Side-chain changes in a nanobody against a Bacillota restriction endonuclease

The surface this nanobody covers on its target, a restriction endonuclease from Bacillota, combines a short strand, the helices around it, and a cluster of aspartates beside hydrophobic side chains. All structures and binding effects here come from computation and may be mistaken.

Target sequence: MQEEADAEFNHNDFIQQAKSMVEDAIGHLDPWEMQDLVAGILRAMGYQVRVSPKGPDGGVDILAHKDAFGFEKPVVKVQVKHRKDTSSAPEIQQLLGASPMGGSCIFVATGGFKSTAVKVAQQNDVKLIDLPGLADLLTDWYESLPNETKALIPMKKVYVPFK

Starting nanobody: QVQLVESGGGSVQAGGSLRLSCAASGVTSSIYTMGWFRQAPGKQREFVAAIRWRSGTTYYADSVKGRFTITRDNAKNTMYLQMDSLKPEDTAVYYCNAGLDYFILATDDYWGQGTQVTVSS

The predicted pose of the binder on its target:
Amino acid sequence: MQEEADAEFNHNDFIQQAKSMVEDAIGHLDPWEMQDLVAGILRAMGYQVRVSPKGPDGGVDILAHKDAFGFEKPVVKVQVKHRKDTSSAPEIQQLLGASPMGGSCIFVATGGFKSTAVKVAQQNDVKLIDLPGLADLLTDWYESLPNETKALIPMKKVYVPFK
Amino acid sequence: QVQLVESGGGSVQAGGSLRLSCAASGVTSSIYTMGWFRQAPGKQREFVAAIRWRSGTTYYADSVKGRFTITRDNAKNTMYLQMDSLKPEDTAVYYCNAGLDYFILATDDYWGQGTQVTVSS
Repeated sequence: MQEEADAEFNHNDFIQQAKSMVEDAIGHLDPWEMQDLVAGILRAMGYQVRVSPKGPDGGVDILAHKDAFGFEKPVVKVQVKHRKDTSSAPEIQQLLGASPMGGSCIFVATGGFKSTAVKVAQQNDVKLIDLPGLADLLTDWYESLPNETKALIPMKKVYVPFK
Repeated sequence: QVQLVESGGGSVQAGGSLRLSCAASGVTSSIYTMGWFRQAPGKQREFVAAIRWRSGTTYYADSVKGRFTITRDNAKNTMYLQMDSLKPEDTAVYYCNAGLDYFILATDDYWGQGTQVTVSS
């Protein structure tokens, strides 16, 4: 019983350290690299992706759709906030109101979200990804990333003996 | 495909405690988030708590913070909800949820059948 608890604790420690290292690596990106990372992940998932050149104006950073010609598609509007501060309800509302109208919304915030922002997002079906979620997304899709996206955060999988 | 089996519901007087369990089976490697939602009679289903499966990061609705604790046992693919200081307002059917997406509140997901929690005043 004590030995099993100690062994489980040790493996969880390695897993938590690896997750923290991935989160730290994401945290070191600049805002433009962060937009490119998110865009690269969407491309690996099969989306056709356009990154906005608007810079810090707070509009829609990324537009994604499954159909290259746009015949039958949910358009996905993606906002990316790469900063330490939490994202707020007005920022969620700004994404909802951005062109194009009627698309699906994803808001990625490495600093997380205020509770009021989560409530507004839930009420309006805005999908929220924080830093832990982005780390999971990155690690799951890493092998499918374009090479230029992998270069933003170089990583390797390793085998660790279990028991 | 993921299957969820809930347990631990029941009746308790206000101020009491219950512990819910949700065991996951099937293709559990596809799970990113597990959580609890509840639906009281005549009300919409509402979020209670969630845990990111890999990181262990937890999320709580404001109405349950400080009273409910969500935990996980990765070895058993089981999530728990410890519910303390229960109030009559906590009376609801509690649903286990397993999310297959990366969102804070999962939307592509599997659901258990629900377990009744009744809190008498």

Numbering runs straight along each chain, with no antibody scheme. Every substitution is in the nanobody and is judged against the working design, meaning the best so far.

In the first design, with Arg54 to Lys in CDR2, predicted recognition of the target is poorer than at the start. Arg54 rests against target Asp136 and forms a salt bridge with Asp140, while the variant has no reliable pose. Lysine keeps the charge, so arginine's reach and broad guanidinium group may matter.

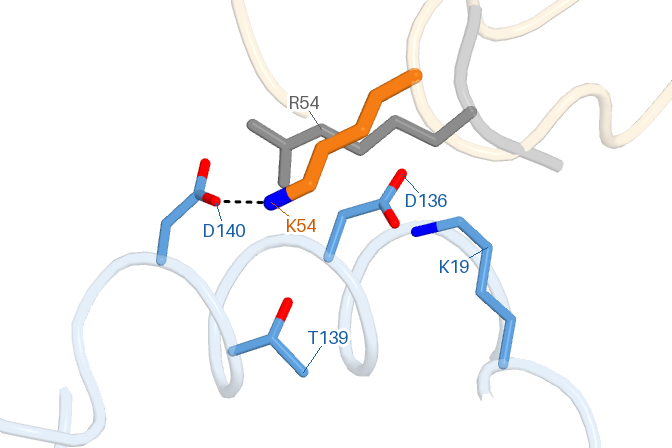
Arg54 to Lys near target Asp136 and Asp140, with the old side chain gray, the new one orange and target residues blue. In every panel, a dashed line is a polar contact in that particular model; only those that persist from model to model count as bonds in the text.

Tyr102 to Lys with Ile104 to Tyr, both in CDR3, appears to impair predicted binding severely. Tyr102 lies against target Asp136, Leu137 and Asp140, hydrogen bonding to the last. Ile104 touches target Phe113, Leu128 and Asp130, and pairs backbone to backbone with Leu128. The variant cannot be placed confidently, and neither substitution can be blamed alone.

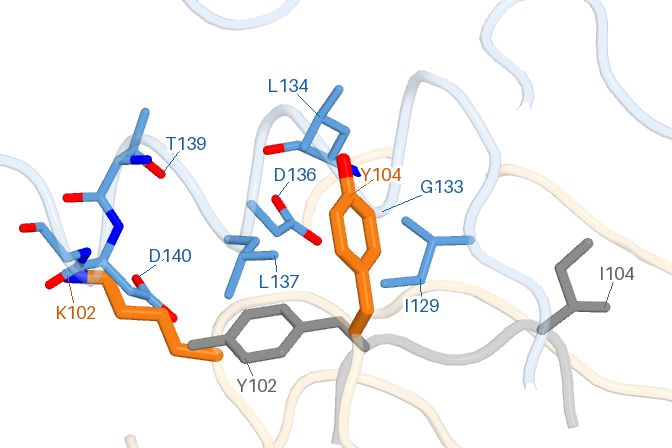
Tyr102 to Lys and Ile104 to Tyr, overlaid on the earlier pose near target Ile129, Leu137 and Asp140.

Tyr32 to Arg in CDR1, together with Ile104 to Phe, makes the modelled interaction neither clearly stronger nor weaker. Position 32 trades a hydrogen bond to target Asp140 for a salt bridge to Asp136. Phe104 keeps the backbone bond and touches target Val118 instead of Phe113. New framework contacts appear, but Arg54's salt bridge and some packing are lost, so gains and losses may cancel. The starting sequence stays.

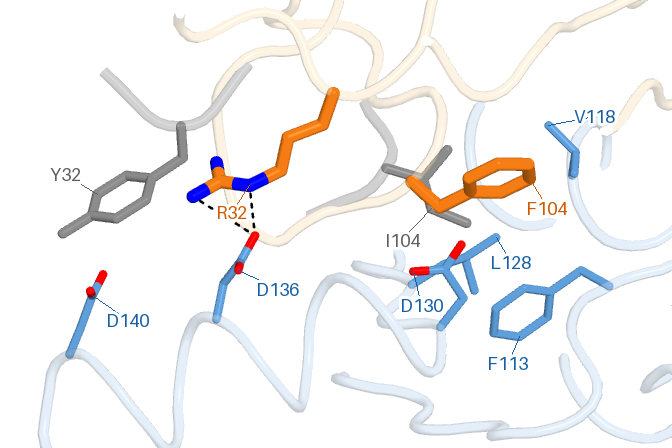
Tyr32 to Arg and Ile104 to Phe, with target Phe113, Val118, Leu128, Asp136 and Asp140.

With Phe103 to Leu in CDR3, predicted recognition is far poorer, and no dependable pose emerges. The ring sits against target Ile106, Lys127 and Ile129, a patch that a smaller leucine probably covers less well.

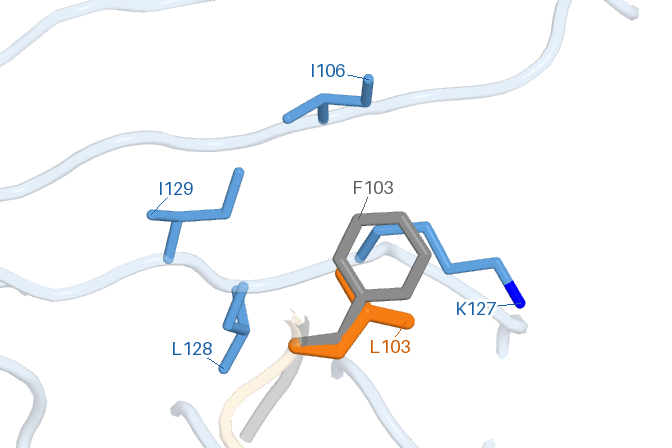
Phe103 to Leu beside target Ile106, Lys127 and Ile129.

Tyr102 to Val appears to improve predicted binding. Valine gives up the hydrogen bond to target Asp140 and nestles against Ile129, Gly133 and Leu137, while the nanobody's Tyr32 gains contact with Asp136. A compact hydrophobic group seems to suit this mostly nonpolar spot. This becomes the working design.

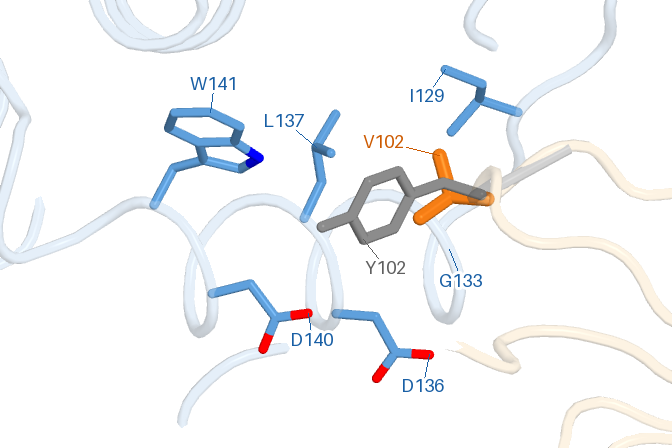
Tyr102 to Val among target Ile129, Gly133, Leu137 and Asp140.

Relative to that design, Leu105 to Pro in CDR3 makes the predicted interaction much weaker. Leucine leans on target Val118 and Gln122, and the variant has no trustworthy pose. Proline restricts the backbone, so its effect may depend on the surrounding sequence, but the contacts do not establish a cause.

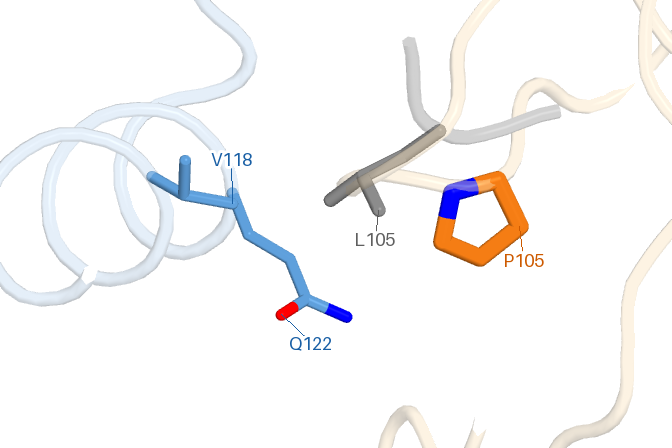
Leu105 to Pro, overlaid on the earlier pose beside target Val118 and Gln122.

In the Tyr32 to Ala variant, modelled recognition is far poorer, with no settled pose. Tyr32 covers target Asp136 and Asp140 and hydrogen bonds to Asp140. Since the design carrying arginine here held level, the likely need is a long side chain with a polar end that reaches these acids.

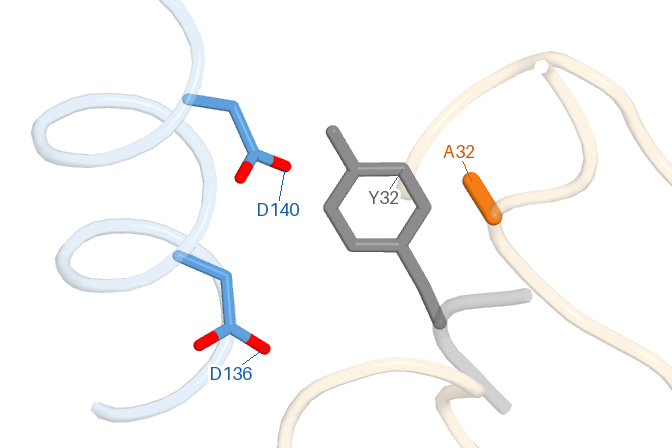
Tyr32 to Ala near target Asp136 and Asp140.

Thr33 to Leu in CDR1 appears to improve predicted binding and is carried forward. Neither residue touches the target consistently. Elsewhere, Leu105 gains a backbone hydrogen bond with target Gln122, and Arg52 loses contact with target Gly133. The benefit may be indirect, perhaps through loop positioning.

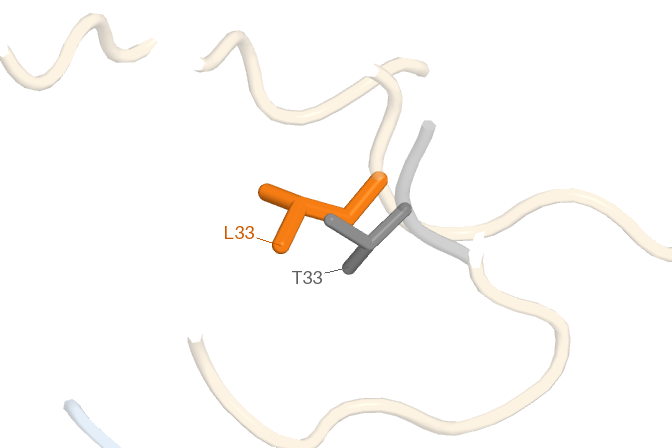
Thr33 to Leu, with no target residue close enough to draw.

Ile104 to Arg makes the computed interaction much weaker than in the working design, and the pose becomes uncertain. Although target Asp130 is close, isoleucine also lies against Phe113 and Leu128. A charge probably fits poorly there and may disturb the backbone pairing that phenylalanine preserved.

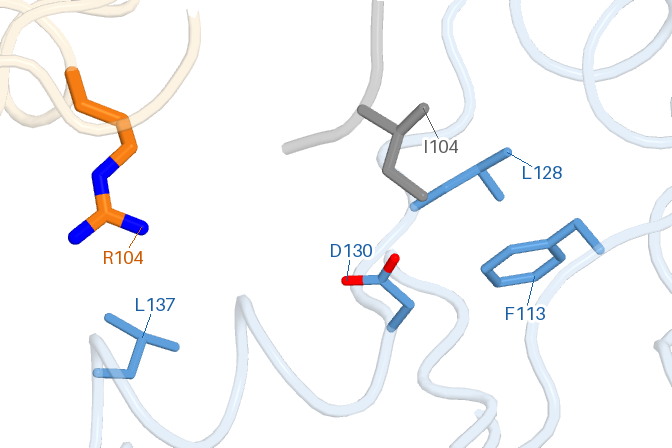
Ile104 to Arg, overlaid on the earlier pose near target Phe113, Leu128 and Asp130.

With Tyr59 to Arg in CDR2, predicted recognition is far poorer, again without a reliable pose. Tyrosine both lies against target Asp130 and hydrogen bonds to it. That aspartate already pairs with the nanobody's Arg52, so a second arginine may crowd in positive charge while sacrificing the ring's fit.

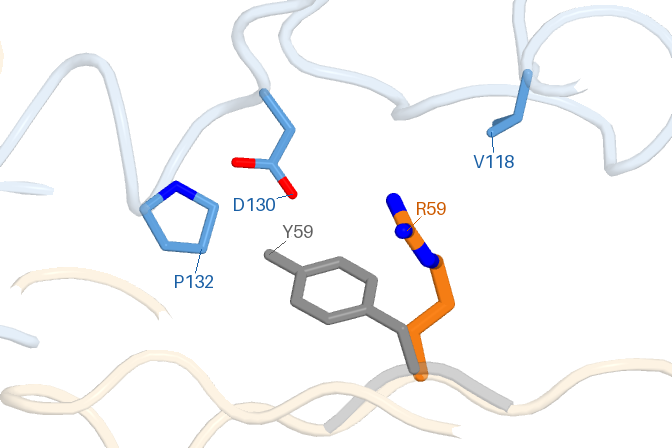
Tyr59 to Arg, overlaid on the earlier pose near target Asp130 and Pro132.

Ser55 to Gly in CDR2, combined with Leu105 to Pro, appears to improve predicted binding, and both are kept. Position 55 only grazes the target near Gln16 before and after. Proline retains the packing on target Val118 and Gln122 but loses the backbone hydrogen bond. Arg54 adds a salt bridge to target Asp136, while Phe103 leaves target Ile106. Proline fared badly earlier, so context evidently matters: glycine may let CDR2 adjust, but Leu33 is also new since then.

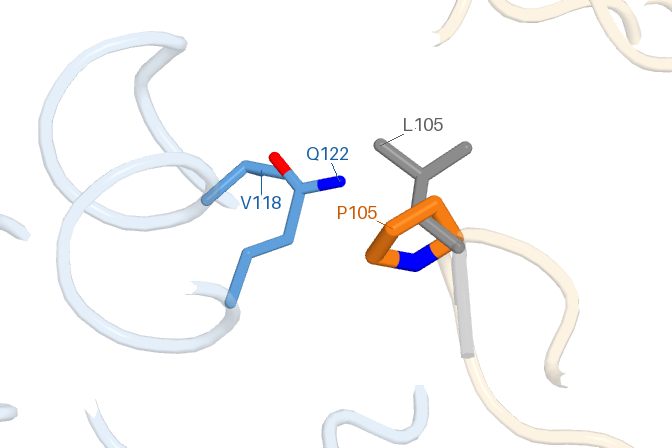
Leu105 to Pro against target Val118 and Gln122.

Relative to this working design, Arg54 to Tyr with Val102 to Thr makes the predicted interaction much weaker. Tyr54 keeps a backbone hydrogen bond with target Lys19 but loses the salt bridges to Asp136 and Asp140. Thr102 keeps valine's contacts and adds a hydrogen bond to the backbone of target Gly133, and Arg52 picks up Asp136. The lost bridges are a plausible cause, though a hydroxyl among nonpolar neighbors could also cost something.

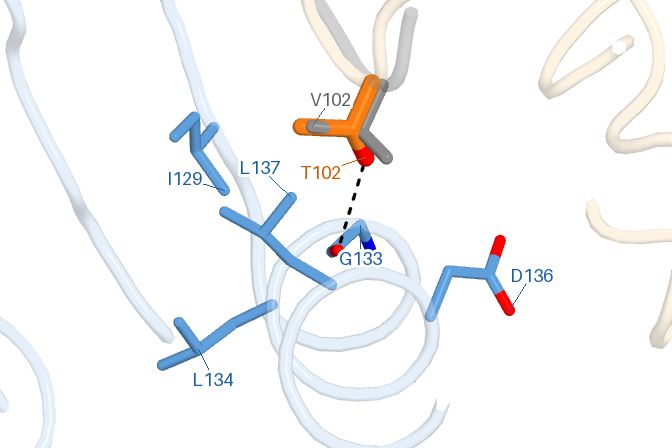
Val102 to Thr beside target Ile129, Gly133 and Leu137.

In the variant with Leu100 to Arg and Ala106 to Ser, both in CDR3, modelled recognition is far poorer and no convincing pose is found. Neither original residue has a steady contact with the target, so the contacts leave this unexplained.

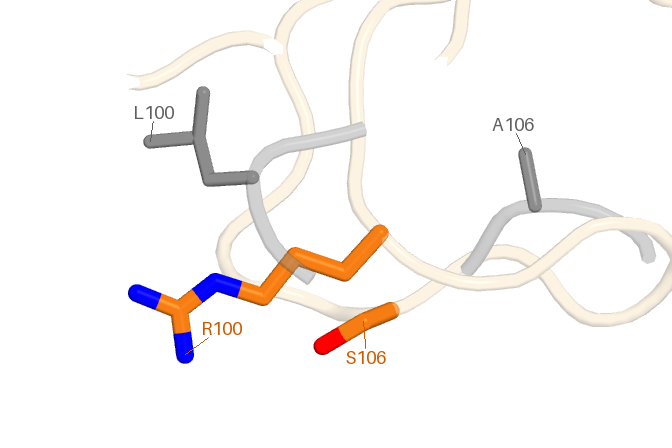
Leu100 to Arg and Ala106 to Ser, overlaid on the earlier pose, with no target residue close enough to draw.

Trp53 to Leu and Thr58 to Leu in CDR2, along with Ala106 to Ser, appear to improve predicted binding, and all three are adopted. None of these positions contacts the target steadily before or after, so the reason is unclear and the credit cannot be divided. Ser106 is tolerated here, which points suspicion at Arg100 in the previous design.

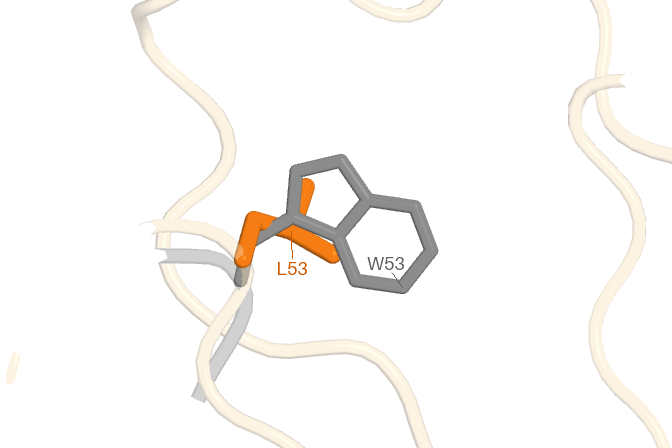
Trp53 to Leu, with no target residue close enough to draw.

Phe103 to Leu, now in this working design, makes the predicted interaction much weaker. Leucine loses the ring's contacts with target Lys127 and Ile129 and only brushes Leu128. The nanobody's Pro105 and Thr107 also come away from target Gln122 and Lys127, suggesting that the ring helps seat this stretch of CDR3.

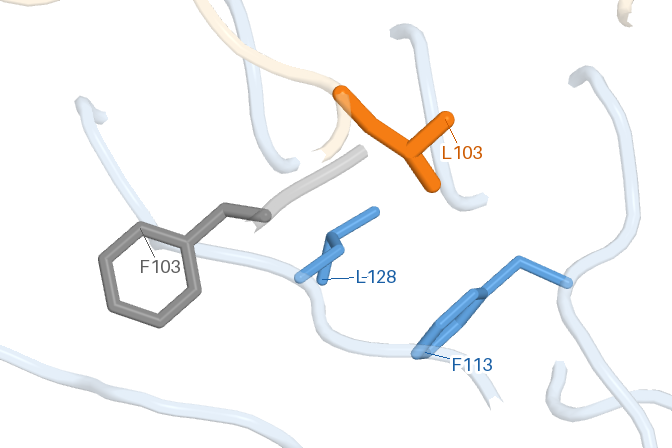
Phe103 to Leu near target Phe113 and Leu128, with the previous binder overlaid on the new pose.

The best design overall carries Thr33 to Leu, Trp53 to Leu, Ser55 to Gly, Thr58 to Leu, Tyr102 to Val, Leu105 to Pro and Ala106 to Ser. It is predicted to bind far better than the start, with a confidently modelled interface.

Final nanobody: QVQLVESGGGSVQAGGSLRLSCAASGVTSSIYLMGWFRQAPGKQREFVAAIRLRGGTLYYADSVKGRFTITRDNAKNTMYLQMDSLKPEDTAVYYCNAGLDVFIPSTDDYWGQGTQVTVSS

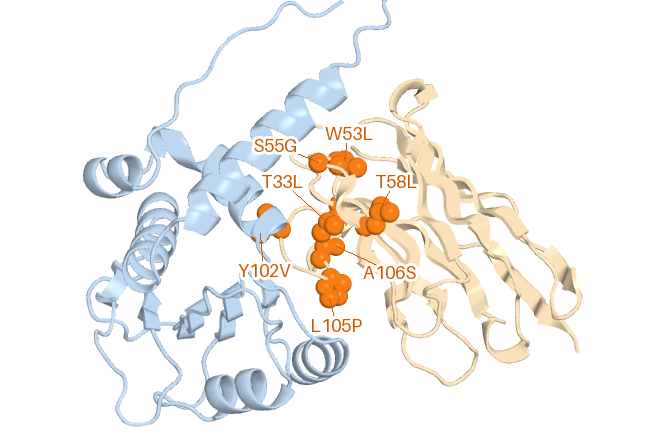
The final complex, with the target pale blue, the nanobody pale orange and side chains that differ from the start as orange spheres.

The predictions favor a hydrophobic CDR3 along the target's strand: compact valine at 102 against Ile129, Gly133 and Leu137, phenylalanine at 103 over Lys127 and Ile129, and a nonpolar residue at 104 whose backbone pairs with Leu128. They also favor polar partners for the target's acids, with the nanobody's Tyr32 and Arg54 at Asp136 and Asp140, and its Arg52 and Tyr59 at Asp130. Proline at 105, next to target Gln122, is favored only in the later sequence context. The predictions argue against shrinking Tyr32 or Phe103, replacing Arg54 even with lysine, and putting arginine at 59 or 104 simply because an aspartate is nearby.